The site on this VOC domain-containing protein posed a problem of mixed chemistry. Acidic and basic side chains lay among hydrophobic patches and an exposed loop, so a binder had to cover nonpolar surface while finding partners for the charges and backbone groups that it shielded from water.

The target sequence was: MNIARLDHLVLTVTDIQRSCDFYERVLGFGITSFEENRKALTFGNQKINLHEAGKEFEPKAKAPIPGSADLCFIAKEPLDDVVTHLRNLAIPIEEGPVVCTGATSSILSVYIRDPDENLIEISNEIKK

The starting binder, an antibody Fv, was: VH: QITLKESGPTLVKPTQTLTLTCTVSGFSLTRNSIHWIRQPPGKALEWLGVIILHTPNVYNAAFMSRLTITKDNSKNQVVLTMNNMDPVDTATYYCARADRRLLALAYWGQGTLVTVSS VL: DIQMTQSPSSLSASVGDRVTITCKASQDINSFLAWYQQKPGKAPKLLIYDGKKRVTGVPDRFSGSGYGTDFTFTISSLQPEDIATYFCQQNFTGARTFGQGTKLEIK

Predicted structure:
């Protein structure tokens, strides 16, 4: 069996609109609605579907808990510009810059928290 | 109020292991990294290492074979351990924290002088 | 580890003079460069971060510039209280290394 990619994941949040506002403003994600009242975050060729805690759509994870995610996003902007953007929005940077191991290369990362205290890593790939 | 304070022995004999404690107040070690820096008398600052939240510790290559940094979040303490001390390791030792927005070392302890001699 | 080469190692100048200190990184560090002032017997004090931004409360006579590998720290009009040793530090990646320092004295 040969899996090509992760198509999407589901993030369980305490407040859908608050999470949409954060990801749109801070990370520049698109917000889409589908199936009447479901929300998704879009970026590049991918998406993250949102469930509200306690009102999750079936089928769902066994323990859909807000704040349980650790996510890494590769930014197209240089990390210096990312840091400037975060500072202008008064978003605390919890850690970084630090070198980490990415899926295809070493990456240079900063870490922030989303509204549910999910860990969000924002990174540039390091050549080689 | 954010504070850091170094404590430990002021005199260590050659070959012994140095253990210094940085006690912090006004912030949580679960969300903040702590750096160790030293300064030999009259000489430059030497960055030693950092205990990091989400990645392995980073150490200065010159010291990494004999340097370990650990922490106890419940005690608000970060511990520096340096093996095989030598007179050239005589220095003032500082712990420091970056400001989250500035990403530079805005908060420093007062430092503690460690003398290595017979 | 990234090497930070700071120059000059010492500098003597008169009150009112313009003082310039340089710092060169062994590789591109974008703008992740800080400047510290250290007075005798004291811990270093952060003055400049992100290559050019002053910490709140730092006098306007202190400034920084540069990007990539070459950085400059300037005191536009030297004051008696500026007697100190000045250090640059990269905080881009790996070991957060310091420059060797510049001891500044008044003639």
């Amino acid at each position: 069996m040969n899996i090509a990619r992760l198509d999407h994941l589901v993030l369980t949040v305490t407040d859908i609109q608050r999470s949409c506002d954060f990801y749109e403003r801070v990370l520049g994600f698109g917000i889409t609605s589908f199936e009447e009242n479901r929300k998704a975050l879009t970026f590049g060729n991918q998406k993250i579907n949102l469930h509200e805690a306690g009102k999750e759509f079936e089928p769902k994870a066994k323990a859909p808990i807000p704040g349980s995610a650790d996510l890494c996003f590769i930014a197209k902007e240089p990390l210096d510009d990312v840091v400037t953007h975060l500072r202008n929005l008064a978003i605390p940077i919890e850690e970084g810059p630090v070198v980490c191991t990415g899926a295809t290369s070493s990456i240079l990362s900063v870490y922030i928290r989303d509204p549910d205290e999910n860990l969000i890593e924002i990174s540039n790939e390091i050549k080689k | 109020q954010i504070t850091l304070k170094e404590s430990g022995p002021t005199l260590v004999k050659p070959t012994q292991t140095l253990t210094l404690t940085c006690t912090v107040s006004g912030f949580s070690l679960t969300r903040n990294s702590i750096h160790w820096i030293r300064q030999p008398p009259g000489k430059a600052l030497e960055w030693l290492g950092v205990i990091i939240l989400h990645t392995p510790n980073v150490y200065n290559a010159a010291f990494m074979s004999r340097l370990t940094i650990t922490k106890d979040n419940s005690k608000n303490q970060v511990v520096l351990t340096m093996n095989n001390m030598d007179p050239v390791d005589t220095a003032t030792y500082y712990c420091a924290r970056a400001d989250r927005r500035l990403l530079a070392l805005a908060y420093w302890g007062q430092g503690t002088l460690v003398t290595v001699s017979s | 580890d990234i090497q930070m080469t700071q120059s000059p190692s010492s500098l003597s100048a008169s009150v009112g003079d313009r003082v310039t200190i340089t710092c060169k990184a062994s590789q591109d560090i974008n703008s992740f460069l800080a400047w510290y002032q250290q007075k005798p017997g004291k811990a270093p004090k952060l003055l400049i971060y992100d290559g050019k931004k002053r910490v709140t409360g730092v006098p306007d006579r202190f400034s920084g510039s540069g990007y990539g590998t070459d950085f400059t720290f300037t005191i536009s009009s030297l004051q008696p209280e500026d007697i100190a040793t000045y250090f640059c530090q990269q905080n881009f990646t790996g070991a957060r290394t310091f420059g060797q320092g510049t001891k500044l004295e008044i003639k």

The prefixes H: and L: mark the binder's heavy and light chains, each numbered sequentially, and residues without a prefix belong to the target. Every structure and binding outcome described here was computed, not measured. Each mutant was built on and compared with the baseline, the best design up to that point.

Introducing H:T55M and H:R101F sharply decreased the predicted affinity. H:Thr55, in CDR-H2, had only grazed Glu95, Val98, Cys100 and Tyr111, while H:Arg101, in CDR-H3, had rested against Ala90 and hydrogen-bonded through its backbone to Arg87. The mutant could not be placed reliably on the target, and neither hydrophobic replacement could be blamed alone.

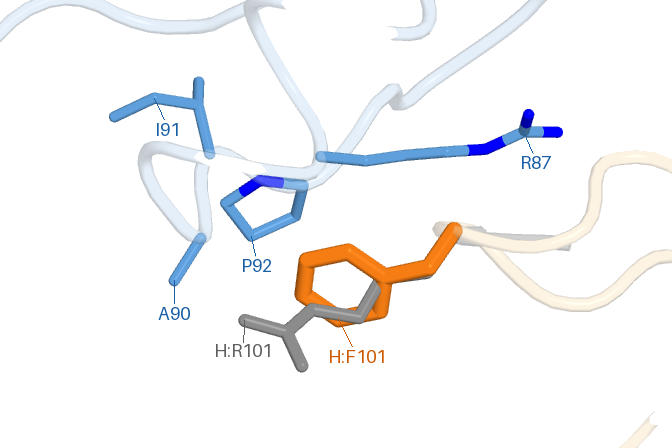
H:R101F is shown near Arg87, Ala90 and Pro92, with the old side chain gray, the new one orange and target residues blue. The close-ups each come from a single predicted structure, whose polar contacts are dashed; the description keeps to bonds found in a majority of the models.

With H:R100V and H:L103W, the binder appeared to bind far less tightly in the model. In CDR-H3, H:Arg100 had lain against Pro92 and Ile93, and H:Leu103 against Val83 and Ile93. No dependable complex emerged. Tryptophan may have been too bulky for the leucine's patch, or branched valine may have distorted the loop.

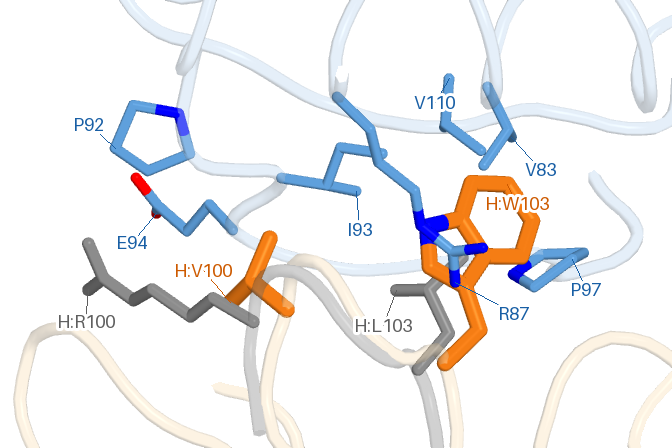
H:R100V and H:L103W are overlaid on the baseline pose near Val83, Pro92 and Ile93.

The H:L102P mutant was predicted to bind much worse. The backbone of H:Leu102 had hydrogen-bonded to Arg87, whereas the mutant had no clear binding mode. Proline restricts backbone geometry and plausibly reshaped CDR-H3.

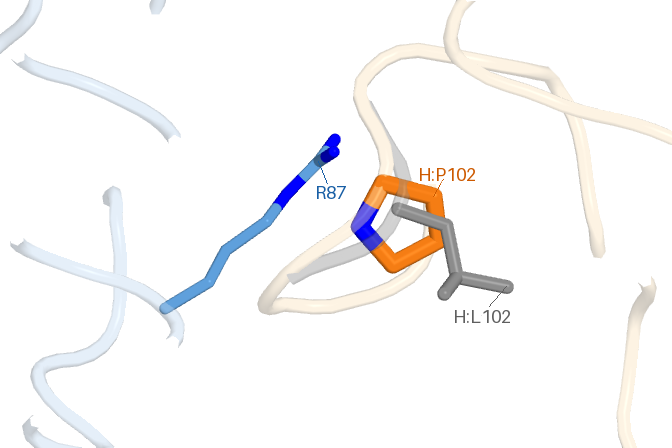
H:L102P is overlaid on the baseline pose beside Arg87.

Introducing H:R100M and L:F92V greatly lowered the computed affinity. H:Arg100 had covered Pro92 and Ile93, and L:Phe92, in CDR-L3, had covered Leu108. The new contacts were uncertain. Valine may have been too short to reach Leu108, although its effect was inseparable from that of the methionine.

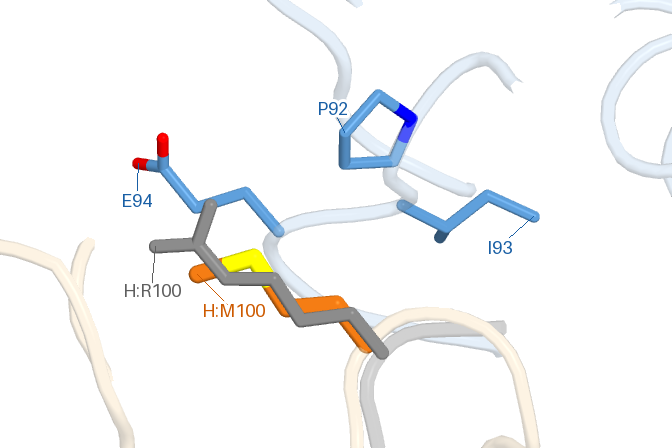
H:R100M is shown with Pro92, Ile93 and Glu94.

With L:S31R, modelled binding appeared far weaker. The small CDR-L1 serine had made only glancing contact with Asp80, and the mutant gave no trustworthy arrangement. Arginine could in principle have paired with that aspartate, but its bulk, or repulsion from Arg87 on the same helix, may have prevailed.

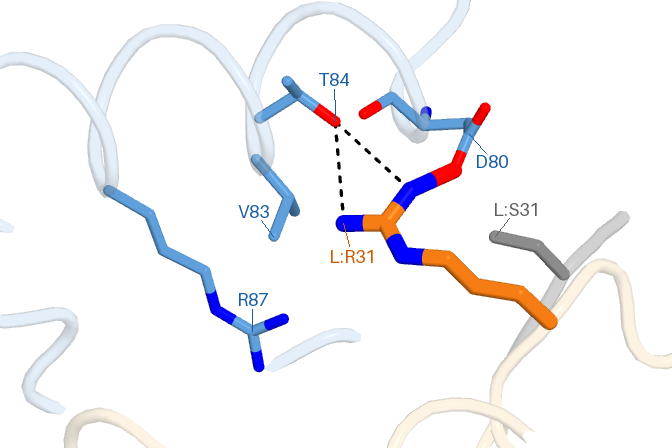
L:S31R is shown with Asp80, Val83, Thr84 and Arg87.

The L:F92E mutant was expected to bind much worse. The phenyl ring had leaned on Leu108, and with glutamate the binder's position became uncertain. This single change suggested that a carboxylate, costly to strip of water, was a poor partner for the leucine.

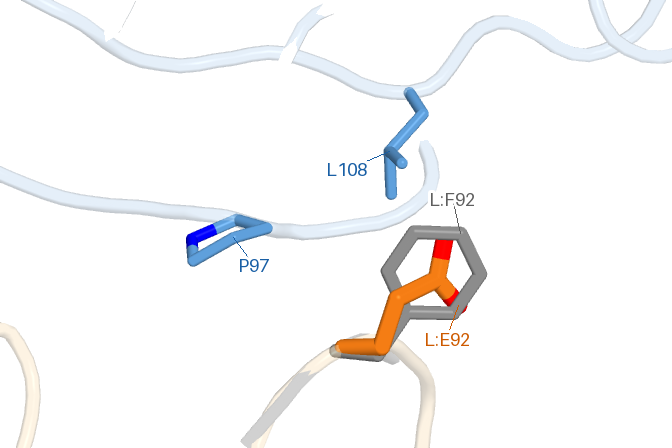
L:F92E is overlaid on the baseline pose near Pro97 and Leu108.

Introducing H:R100Q increased the predicted affinity. Glutamine kept the contacts with Pro92 and Ile93 and added a hydrogen bond between its own backbone and that of Ile93. Elsewhere, H:Arg31 settled against Arg113. The shorter, neutral side chain perhaps let the two backbones align more closely. This mutant became the baseline.

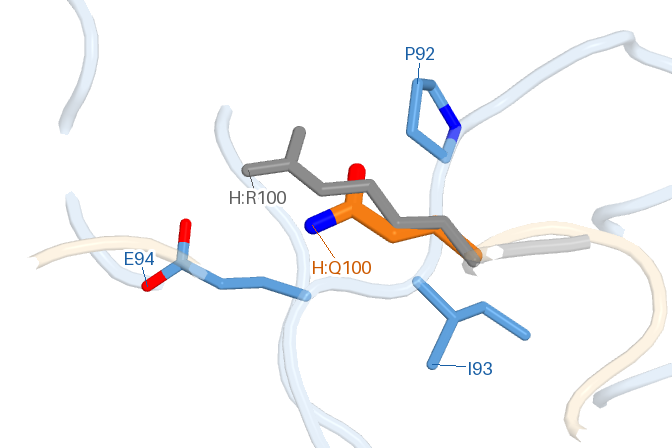
H:R100Q is shown with Pro92, Ile93 and Glu94.

With H:Q100D, the binder appeared to hold the target far less tightly in the prediction. No reliable complex remained to support the glutamine's packing or its backbone bond to Ile93. Aspartate offers less aliphatic surface and probably brought an unwelcome negative charge near Glu94 and Glu95.

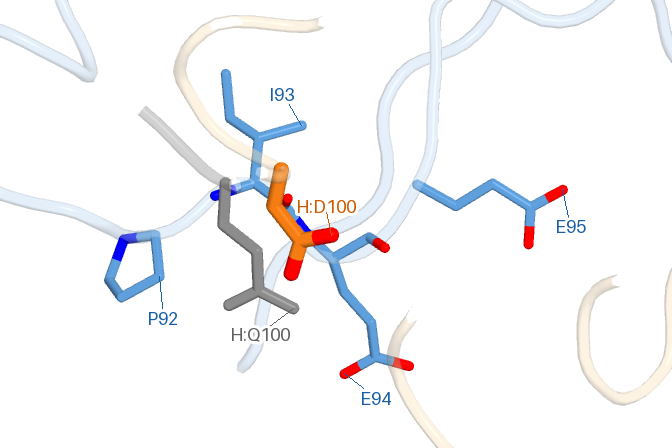
H:Q100D is overlaid on the baseline pose near Pro92, Ile93, Glu94 and Glu95.

The mutant combining H:R31E and H:L103Y was computed to bind much worse. H:Arg31, in CDR-H1, had formed salt bridges with Glu94 and Glu117 despite lying against Arg113, and H:Leu103 had occupied the patch at Val83 and Ile93. The mutant's placement was unresolved. Either charge reversal beside the glutamates or a large phenol on that patch could have been responsible.

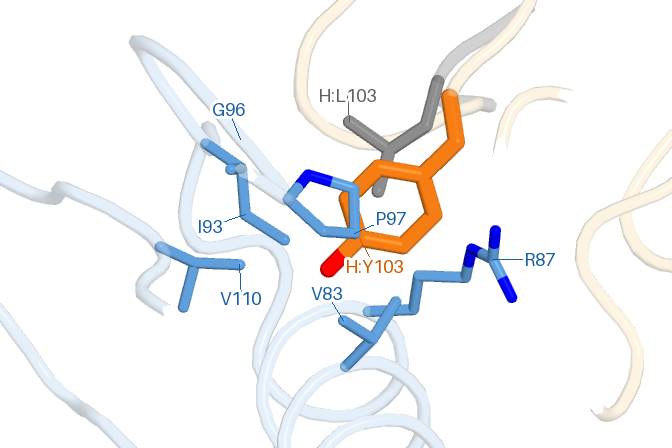
H:L103Y is overlaid on the baseline pose near Val83, Ile93 and Pro97.

Introducing H:H54N steeply decreased the modelled affinity. This CDR-H2 histidine had hydrogen-bonded to Glu94, bonded through its backbone to Glu95, and nestled against Glu95, Tyr111 and Leu119. No convincing complex was obtained with asparagine, which can mimic some of histidine's hydrogen bonding but probably could not replace the ring's fit.

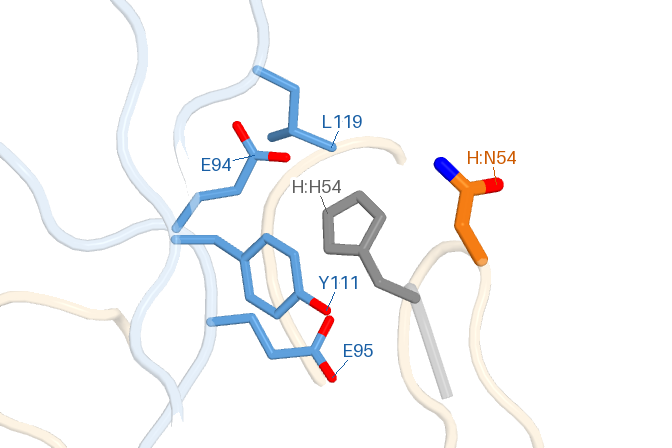
H:H54N is overlaid on the baseline pose among Glu94, Glu95, Tyr111 and Leu119.

With H:R31K and L:R96E, the binder appeared to bind less tightly in the model. Lysine kept the salt bridge to Glu117 but lost the one to Glu94, along with the arginine's packing, perhaps because its compact amine could not span both acids. L:Arg96, in CDR-L3, had hydrogen-bonded to the Pro97 backbone, whereas glutamate found no lasting partner. Elsewhere, L:Tyr67 gained contact with Asp80, and L:Asp50 lost its packing against Arg87. Either mutation could have caused the decline.

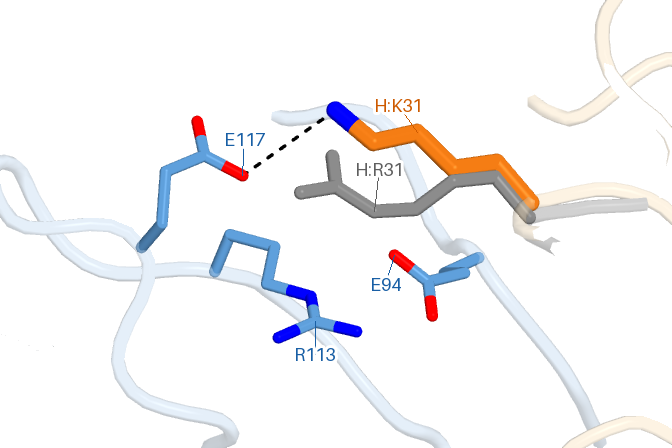
H:R31K is shown with Glu94, Arg113 and Glu117.

The mutant carrying H:H54I and L:D50Y was predicted to bind far worse. Isoleucine lacked the polar ring that had bonded to Glu94, and tyrosine lacked the charge with which L:Asp50, in CDR-L2, had paired with Arg87. The resulting interface could not be defined, and both losses may have mattered.

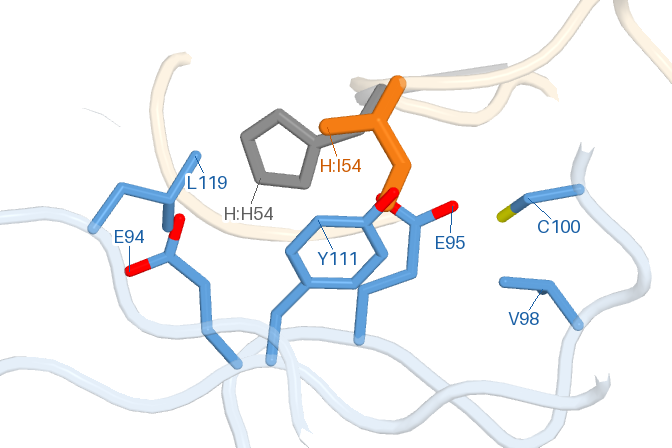
H:H54I is overlaid on the baseline pose near Glu94, Glu95, Tyr111 and Leu119.

Introducing H:I52L and L:N30L greatly increased the predicted affinity. In CDR-H2, H:Leu52 retained the isoleucine's contact with Glu95 and also reached Val98. In CDR-L1, L:Leu30 rested on Asp80, which the baseline's asparagine had only brushed. H:Thr55 gained a backbone hydrogen bond to Glu95 and L:Tyr67 met Asp80, while H:Leu53 lost its packing against Glu95 and H:Leu102 its bond to Arg87. A closer fit in both regions was a plausible cause, though neither mutation was tested alone. Both entered the baseline.

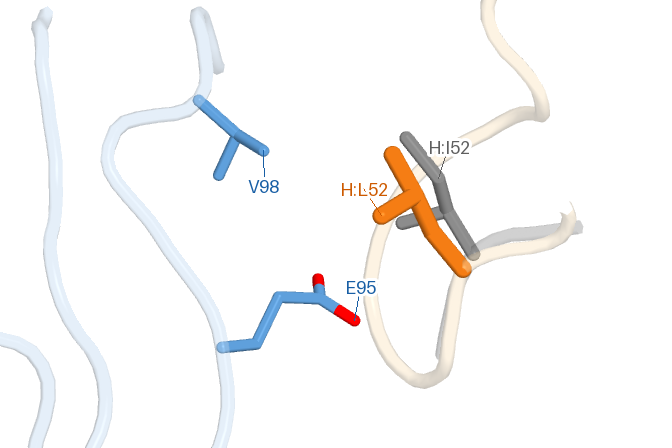
H:I52L is shown with Glu95 and Val98.

With H:R101L and L:N91Y, computed binding appeared tighter. H:Leu101 gave up the arginine's hydrogen bond to the Ala90 backbone but still touched that residue, kept its own backbone bond to Arg87, and now lay against Arg87 too. Removing a positive charge beside this target arginine may have helped. L:Tyr91, like the asparagine before it, scarcely reached Pro97, so contacts left its contribution unclear. L:Ser31 also drew against Asp80. Both mutations were carried forward.

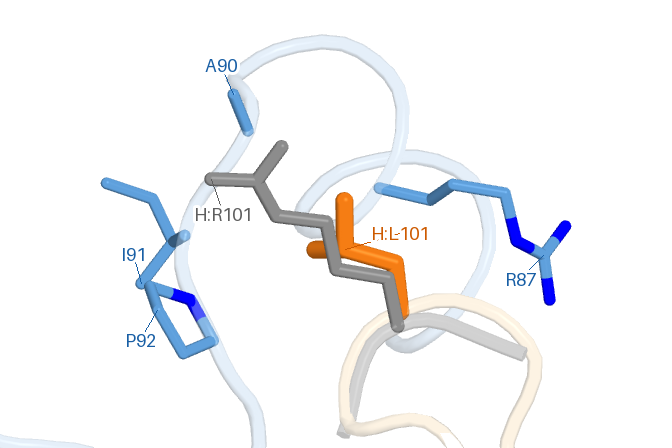
H:R101L is shown with Arg87, Ala90, Ile91 and Pro92.

The mutant with H:T55E and L:F92L was expected to bind about as well as the baseline. H:Glu55 kept the backbone bond to Glu95 but lost the threonine's side-chain bond to it. It traded packing against Tyr111 for a hydrogen bond and reached Val98 and Cys100, but approached the like charge of Glu121. L:Leu92 covered Leu108 as phenylalanine had. Elsewhere, H:Ser33 bonded to Glu95 and H:Leu103 met Pro97, while H:Leu52 lost Val98 and L:Arg96 lost its bond to Pro97. Gains and losses apparently cancelled, and neither mutation was kept.

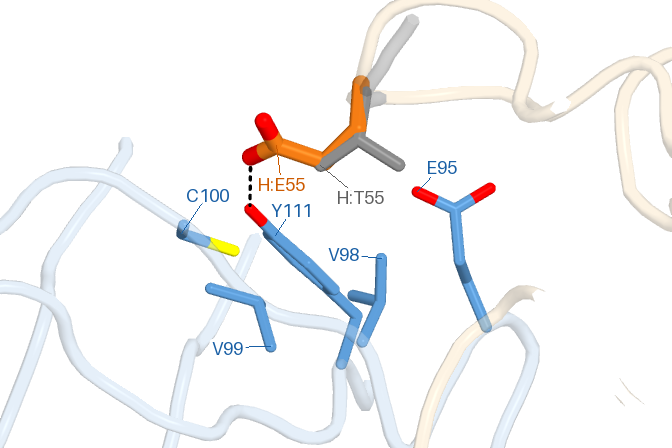
H:T55E is shown with Glu95, Val98, Cys100 and Tyr111.

The best design therefore carried H:I52L, H:R100Q, H:R101L, L:N30L and L:N91Y. It had a confidently modelled interface and was predicted to bind far better than the starting Fv.

Its sequence was: VH: QITLKESGPTLVKPTQTLTLTCTVSGFSLTRNSIHWIRQPPGKALEWLGVILLHTPNVYNAAFMSRLTITKDNSKNQVVLTMNNMDPVDTATYYCARADQLLLALAYWGQGTLVTVSS VL: DIQMTQSPSSLSASVGDRVTITCKASQDILSFLAWYQQKPGKAPKLLIYDGKKRVTGVPDRFSGSGYGTDFTFTISSLQPEDIATYFCQQYFTGARTFGQGTKLEIK

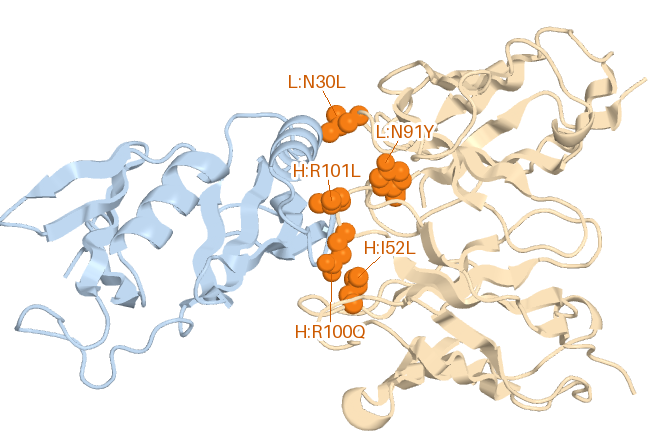
The final complex is shown with the target pale blue, the binder pale orange and side chains that differ from the start as orange spheres.

Overall, the predictions favored a binder that gripped the target loop from Pro92 to Glu95 with backbone hydrogen bonds and close packing. They preferred neutral glutamine at H:100 over arginine or aspartate, and a histidine ring at H:54 among Glu94, Tyr111 and Leu119. Around this core they favored leucines at H:52, H:101, H:103 and L:30, although that evidence came from paired mutations, and a sizeable hydrophobic residue at L:92 facing Leu108. The best models also retained charges with specific partners: H:Arg31 with Glu94 and Glu117, L:Asp50 with Arg87, and L:Arg96 with the Pro97 backbone. The predictions argued most clearly against acids at H:100 or L:92, asparagine at H:54, proline at H:102, and arginine in place of the small serine at L:31, which in the final model hydrogen-bonded to Asp80.